# Mutating a minibinder against a Roseburia DUF2508 family protein

The target is a DUF2508 family protein from Roseburia.

Target sequence: MLRFFQPEKTNDNHYTLLINDLHQTAQDLQDAYRNLENVIDPDLIDCYIYELNSVQMRYKFLLTSIRNYELRTQKNPEDFYTKNPLELSES

Starting minibinder, 80 residues: MIEEKIKERIKKVKKELKDAGLSDEDADEIIEITLEIAKQPSPSGDKELEKLIDEFIELAGKIIKVIFKKLKLKKKLKNQ

Computed backbone of the complex, before any changes:
């Protein structure tokens, strides 16, 4: 019933997995940059530009997911760790 | 002053990308993703995450330059 503050929503493994995925995506972005830097074939240029955009969107998605997770689990989930301690209610 | 220089540079880069053959949507998407990532540090202050964001911002500048270079190359090769 009153379990909206369960510690179970604080999942260090989940945060670690997201950070690891972000690390991998950052490496993929470096690789995509290198592929575009080295290509001369006009058709491959288009292909690598779209690949690069796709990897950048994955990076943004992962970062947004991490930021949302941080906000929801900063100590207790949905405590919505208030910047103002005087209002600790979970409206 | 610095904020105004950034806005001016963004407009210039968007125009150059579009002139090189990138659609309005693709040009806006590339720049908007970079700006969204760059405008906030990690809410938690996680140093590992802040390092990744800083590295992304540096790489994003290189990415924009190489996209522009390659679009120019593609246009040149197509005209041959």
């Amino acid at each position: 019933m009153l379990r909206f503050f369960q510690p179970e929503k604080t999942n260090d493994n989940h945060y670690t997995l997201l950070i690891n995925d972000l690390h991998q995506t950052a490496q993929d972005l470096q690789d995509a940059y290198r592929n575009l830097e080295n290509v001369i074939d006009p058709d491959l240029i288009d292909c690598y530009i779209y690949e690069l955009n796709s990897v950048q969107m994955r990076y943004k998605f992962l970062l947004t997911s991490i930021r949302n997770y941080e906000l929801r689990t900063q100590k207790n989930p949905e405590d919505f760790y208030t910047k103002n301690p005087l209002e600790l209610s979970e409206s | 002053m610095i904020e105004e220089k950034i806005k001016e540079r963004i407009k210039k880069v968007k125009k150059e990308l579009k002139d090189a053959g990138l659609s309005d949507e693709d040009a806006d998407e590339i720049i908007e993703i970079t700006l969204e990532i760059a405008k906030q540090p990690s809410p938690s202050g996680d140093k590992e995450l802040e390092k990744l964001i800083d590295e992304f911002i540096e790489l994003a500048g290189k990415i924009i330059k190489v996209i522009f270079k390659k679009l120019k190359l593609k246009k040149k090769l197509k005209n041959q």

All structures and effects on binding described here are computed predictions, not measurements.

## 1. D28Y

D28Y, in the binder's second helix, is computed to be favorable relative to the starting design. Neither aspartate nor tyrosine keeps a contact with the target here. Nearby, binder I30 gains packing on target I49 and L52, while other contacts are lost, including binder I37 on target L63. The effect may be indirect, as the contacts give no clear explanation. This variant becomes the running best.

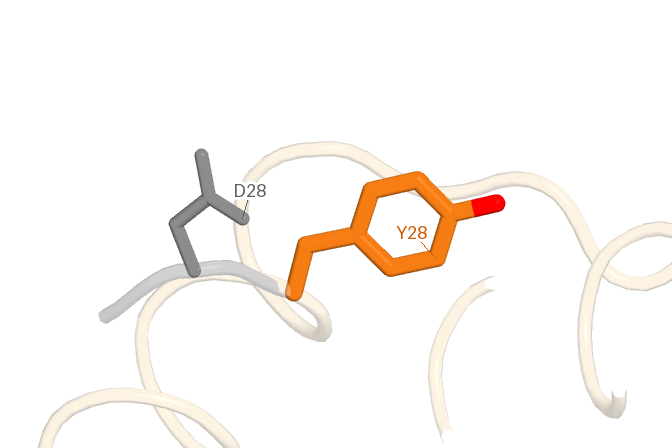
D28Y, with the old binder overlaid on the new pose, the old side chain gray and the new one orange; target residues, blue in the close-ups, are too distant to appear here. Here and below, any dashes link polar atoms that lie close in one sampled model; some don't hold up in repeat predictions, and the text doesn't count them.

## 2. A27V/E29Q/L59K/V66I

A27V/E29Q/L59K/V66I scores far below the running best. In the third helix, binder L59 lies against target L29, Q30 and Y33, whereas lysine only grazes Q30. Isoleucine at binder position 66 keeps target L36 and E37 but also loses Y33. The second-helix mutations change less: position 27 gives up a marginal touch on target I49, and position 29 still hydrogen-bonds to target N53.

Loss of nonpolar packing around target Y33 is a plausible cause, although no single mutation can be blamed. None is kept.

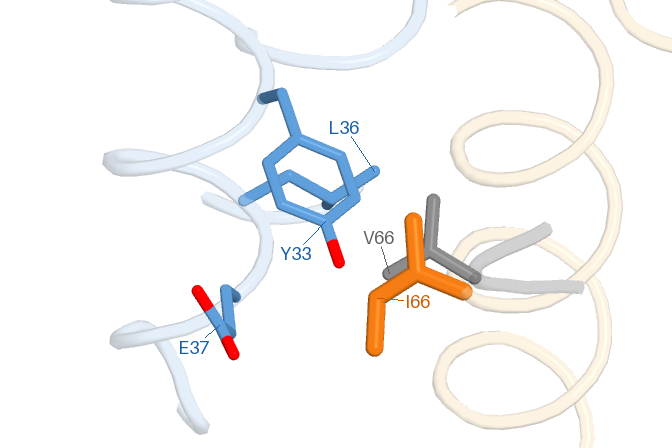
V66I beside target Y33, L36 and E37.

## 3. T34Y

T34Y, in the second helix, is predicted to be deleterious. Threonine hydrogen-bonds to target Q56, and tyrosine both bonds to that residue and packs against it. However, binder I30 moves from target I49 and L52 to Q56. The large ring may disturb the neighboring fit despite making more contact itself. Threonine stays.

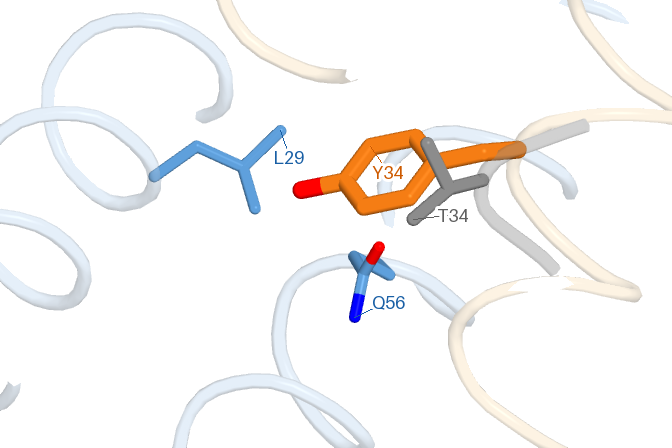
T34Y with target L29 and Q56.

## 4. F68K

F68K scores above the running best. This third-helix position has no persistent target contact with either side chain. The changes appear along the binder's second helix, where I30 trades target I49 and L52 for Q56 and M57, and binder I31 replaces I33 against target Q56. Exchanging an aromatic ring for a flexible, charged side chain may alter how the helices settle together. F68K is carried forward with D28Y.

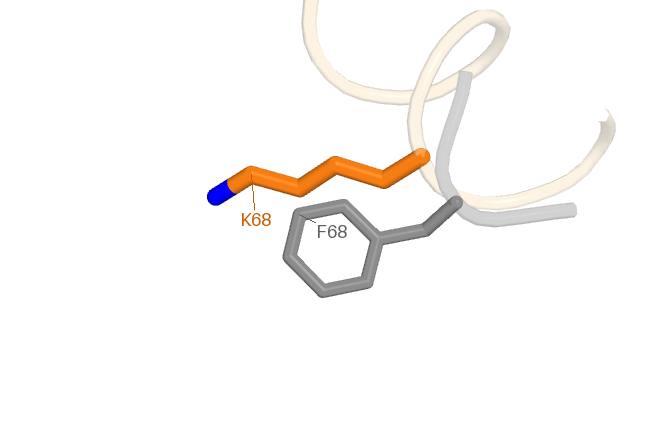
F68K, with no target residue near enough to draw.

## 5. L52K

The third-helix mutation L52K is predicted to be neutral. Leucine and lysine both rest against target H23, presumably because lysine's hydrocarbon stem can stand in for part of a leucine. Binder E50 gains a salt bridge to target R67, while binder I37 loses its backbone hydrogen bond to that arginine and binder L49 leaves target I66. The running best is unchanged.

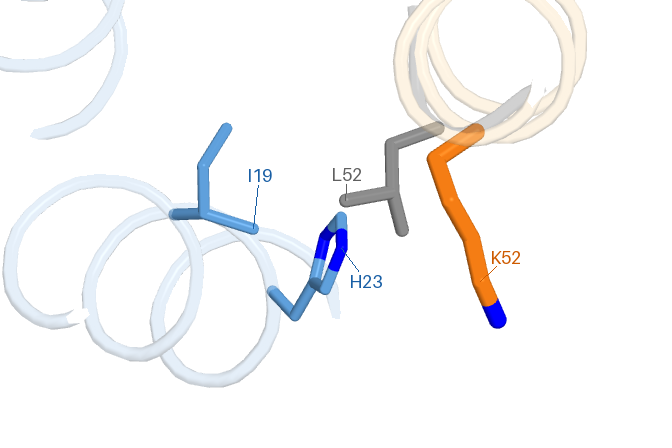
L52K near target I19 and H23.

## 6. I30Y

I30Y scores about level with the running best. From the second helix, isoleucine packs against target Q56 and M57, while tyrosine only brushes Q56. Binder T34 gains a hydrogen bond to target Q56, and binder I37 reaches target K60, which may make up for the loss. The mutation is not adopted.

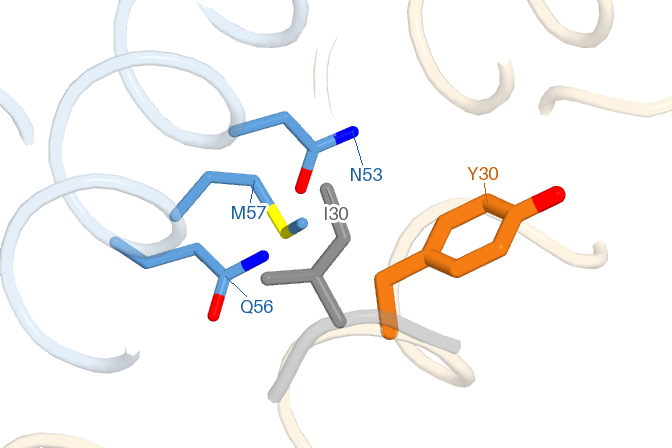
I30Y with target N53, Q56 and M57.

## 7. K74Y

K74Y, late in the third helix, is predicted to be tolerated, with no gain. Lysine contacts target P42 and forms a salt bridge with target D46; tyrosine retains only the proline contact. The charge pair therefore seems dispensable, as often happens when water can solvate both partners. The running best keeps lysine.

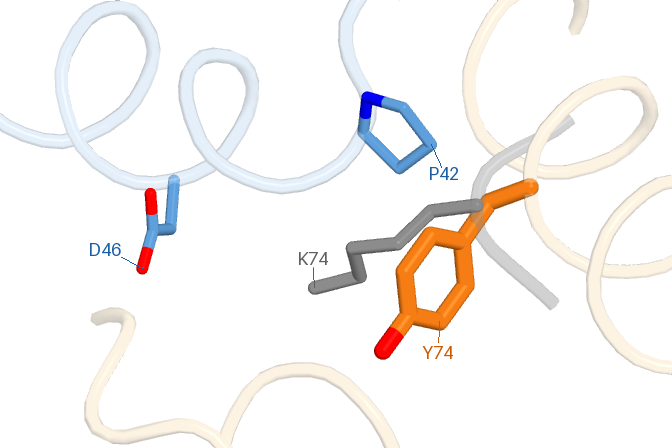
K74Y beside target P42 and D46.

## 8. K14R

In the first helix, K14R is computed to make little difference. Lysine forms salt bridges with target D43 and D46, whereas arginine makes only glancing contact with target D46 and Y50. Conserving charge does not conserve geometry, but these bridges appear to contribute little. The variant is set aside.

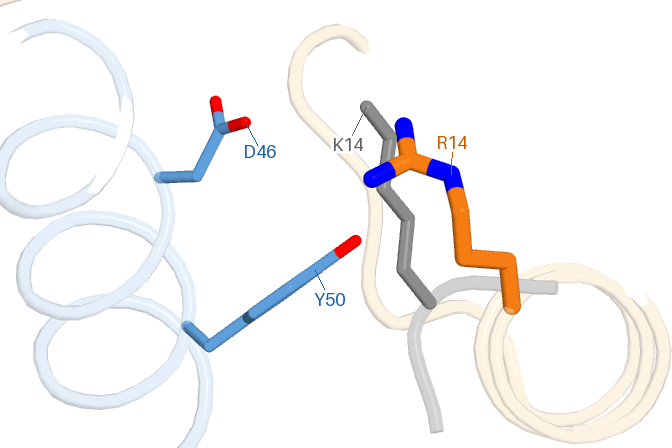
K14R near target D46 and Y50, with the old binder overlaid on the new pose.

## 9. I10L

I10L, also in the first helix, is predicted to be neutral. Isoleucine touches target D43 and L44, and leucine touches target C47 instead. The two side chains have the same size but different branching, and seem to exchange one modest contact for another. Isoleucine remains.

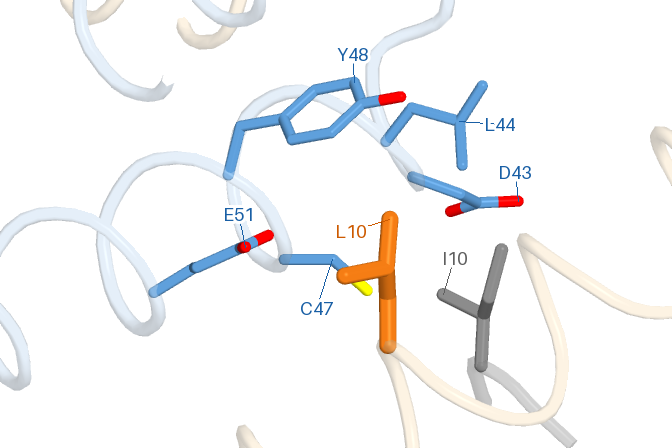
I10L among target D43, L44, C47, Y48 and E51.

## 10. L22I/A27G/E50Q/F56Y

The combination L22I/A27G/E50Q/F56Y is predicted to be advantageous. In the third helix, binder F56 packs against target L29 and Y59. Tyrosine preserves both contacts and adds packing and a hydrogen bond with target Q56, suiting a site where a polar amide borders nonpolar surface.

Binder loop position 22 loses its contact with target Y50, position 27 still only skims target N53, and position 50 has no lasting contact before or after. Binder I30 also gains target K60. F56Y is the likeliest contributor, but this variant alone cannot separate the mutations. All four enter the running best.

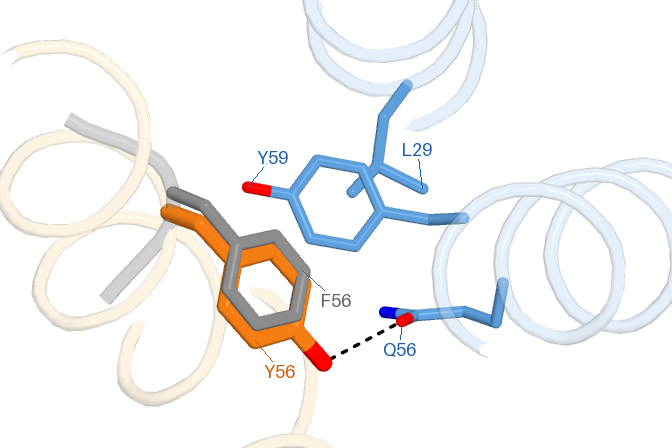
F56Y with target L29, Q56 and Y59.

## 11. R9K

R9K scores about the same as the running best. Neither side chain at this first-helix position holds a contact with the target, and the positive charge is conserved, so there is little reason to expect a change. The mutation is not kept.

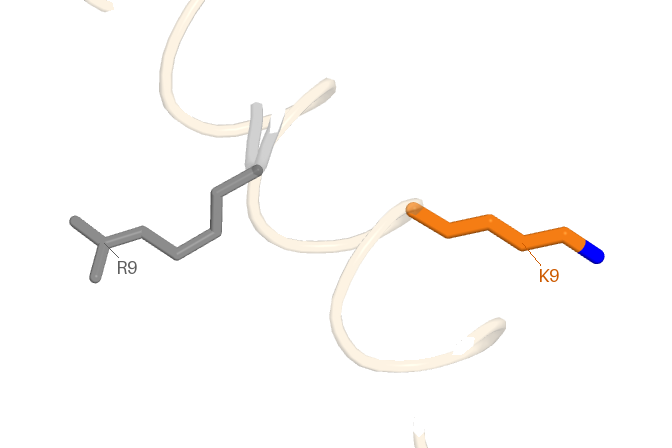
R9K, with the old binder overlaid on the new pose and no target residue within drawing distance.

## 12. Y56F

The reversion Y56F is computed to be unfavorable. Phenylalanine still sits against target L29 and Y59, but the hydrogen bond and packing with target Q56 disappear. The pose also shifts, with binder I30, I31 and T34 losing contacts as I33 and I37 gain them.

Because only a hydroxyl group is removed, this variant isolates position 56 from the mutations that accompanied it. The result suggests that the bond to target Q56 helps set the binder's position. Tyrosine stays.

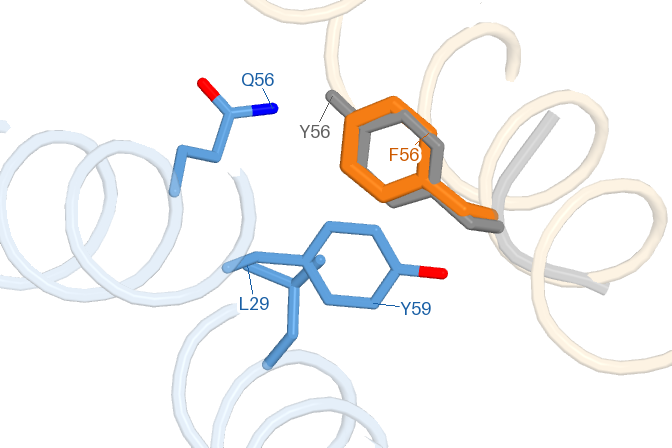
Y56F beside target L29, Q56 and Y59.

## 13. D24P

D24P, early in the second helix, is predicted to be neutral. Aspartate has no stable target contact, whereas proline packs against target I49 and Y50 and makes a backbone hydrogen bond to target N53. Proline is often accommodated near the start of a helix. Its new contacts may be offset as binder I30 leaves target K60 and binder L73 leaves target I40. The running best retains aspartate.

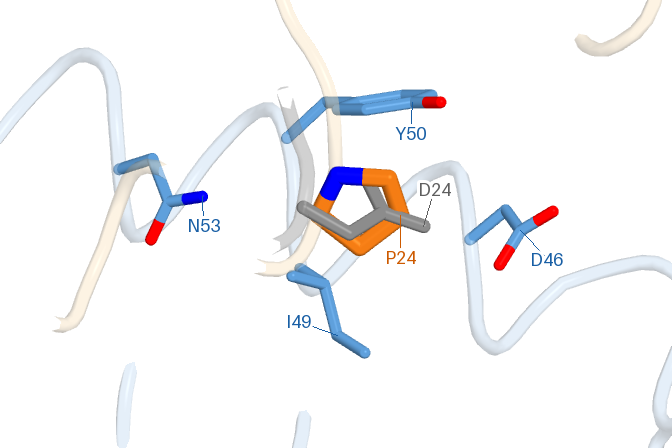
D24P with target D46, I49, Y50 and N53.

## 14. S44E

S44E, in the loop between the second and third helices, is predicted to be damaging. Serine fits against target E70 and hydrogen-bonds to it. Glutamate keeps no target contact, and the pose shifts. A small hydroxyl can donate a hydrogen bond to a carboxylate, whereas a second carboxylate tends to be repelled, which probably accounts for the result. Serine is retained.

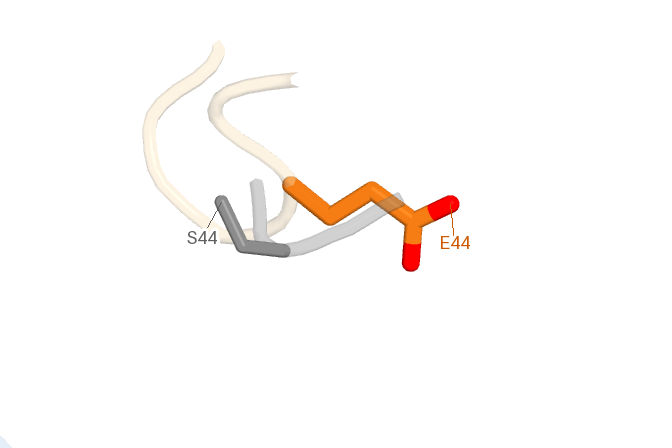
S44E, with the old binder overlaid on the new pose and no target residue close enough to show.

## 15. D24L

D24L scores on a par with the running best. Unlike aspartate, leucine reaches target D46, I49 and Y50, and its backbone hydrogen-bonds to target N53. Binder K7 and K14 gain salt bridges to target D41 and D46, respectively, while binder I30 loses target K60. As with proline, extra contact in this region brings no predicted benefit, and the mutation is dropped.

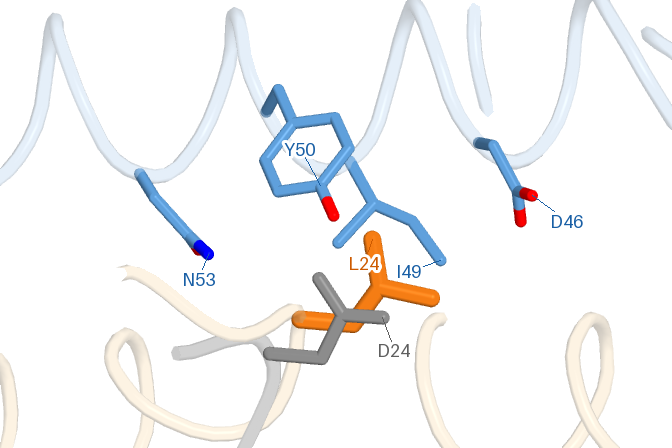
D24L beside target D46, I49, Y50 and N53.

## 16. L52S/I63V/L73F/L77M

L52S/I63V/L73F/L77M, all in the third helix, scores below the running best. Serine at binder position 52 replaces leucine's packing on target H23 with faint contacts to target L22, H23 and Y59. Valine at 63 keeps target L29, Y33 and L52, though with less bulk. Phenylalanine at 73 keeps target I40 and adds I45, and methionine at 77 stays on target P42.

Reduced hydrocarbon surface at binder 52 or 63 may be responsible. For position 52, that would fit the earlier tolerance of lysine, but neither mutation is tested alone. All four are discarded.

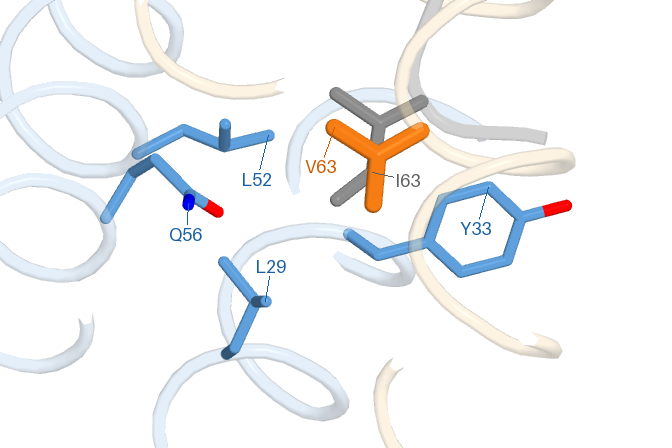
I63V with target L29, Y33, L52 and Q56.

## 17. V66W

V66W is predicted to be deleterious. Valine nestles against target Y33, L36 and E37. Tryptophan adds a hydrogen bond to Y33 but loses L36. Farther along the third helix, binder K70 loses its hydrogen bond to the backbone of target E37, and binder L73 and K74 come away from target I40 and P42, respectively. The bulky indole probably keeps this end of the helix from seating closely. Valine stays.

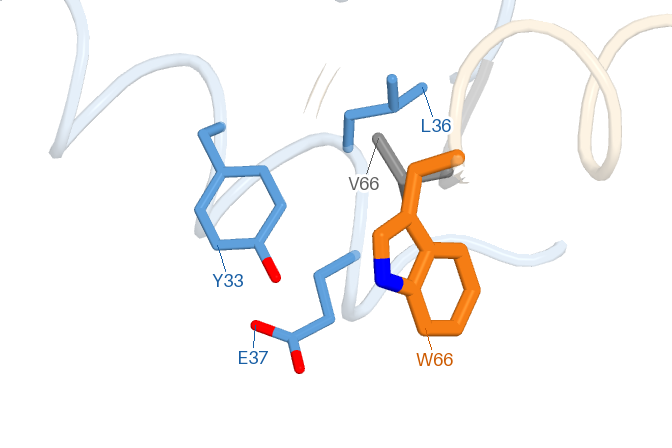
V66W beside target Y33, L36 and E37.

## 18. I10M/K14F/D46Y/I63F

I10M/K14F/D46Y/I63F is computed to be unfavorable. In this comparison, binder positions 10 and 14 have no sustained target contact before or after. In the loop, tyrosine at binder position 46 replaces a hydrogen bond to target Y15 with packing on target Y15 and I19. Phenylalanine at 63 keeps target L29, Y33 and L52 and adds Q56, while neighboring binder L59 loses target L29.

Crowding near position 63 or the lost loop hydrogen bond could explain the outcome, but their effects cannot be separated. The running best stands.

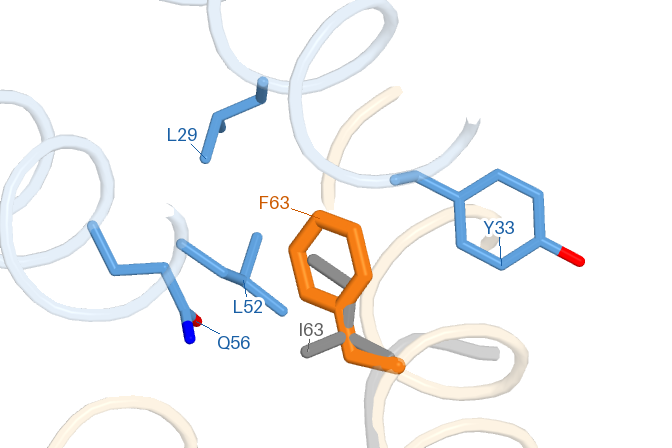
I63F among target L29, Y33, L52 and Q56.

## The best design and what the target wants

The overall best is variant 10, which carries L22I/A27G/D28Y/E50Q/F56Y/F68K. It scores far above the starting design, and its interface is predicted with confidence.

Final sequence: MIEEKIKERIKKVKKELKDAGISDEDGYEIIEITLEIAKQPSPSGDKELQKLIDEYIELAGKIIKVIKKKLKLKKKLKNQ

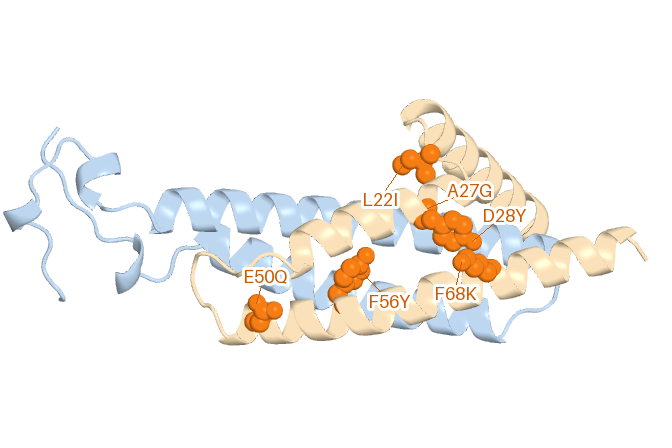
The whole final complex, with the target pale blue, the binder pale orange and the side chains that differ from the start shown as orange spheres.

The predictions favor a third helix that lays medium-sized nonpolar side chains along the target. Binder L59, I63 and V66 together cover target L29, Y33, L36 and L52. Valine is the best residue tried at 66, while support for L59 and I63 comes from combined mutations. Binder position 52 accepts leucine or lysine against target H23. The clearest preference is for tyrosine at binder position 56, with its ring against target L29 and Y59 and a hydrogen bond to target Q56.

Polar contacts flank this patch. Binder S44 pairs with target E70, where a small hydrogen-bond donor appears preferable. Binder D46 bonds to target Y15, the backbone of binder I37, A38 and Q40 engages target R67, and binder K70 bonds to the backbone of target E37 and V39, though none of these positions is mutated alone. The second helix adds packing around target Q56 and K60, with threonine favored over tyrosine at binder position 34. Tyrosine at binder 28 and lysine at 68 are also favored, apparently through indirect effects.

The predictions argue against glutamate facing target E70, large aromatics at binder positions 34 and 66, and, less certainly, charge at 59 or a change of size at 63. Extra contacts at binder position 24 and the salt bridges from binder K14 and K74 make little difference to predicted binding, so preserving the central packing and its well-placed hydrogen bonds is expected to matter more than adding contacts at the edge.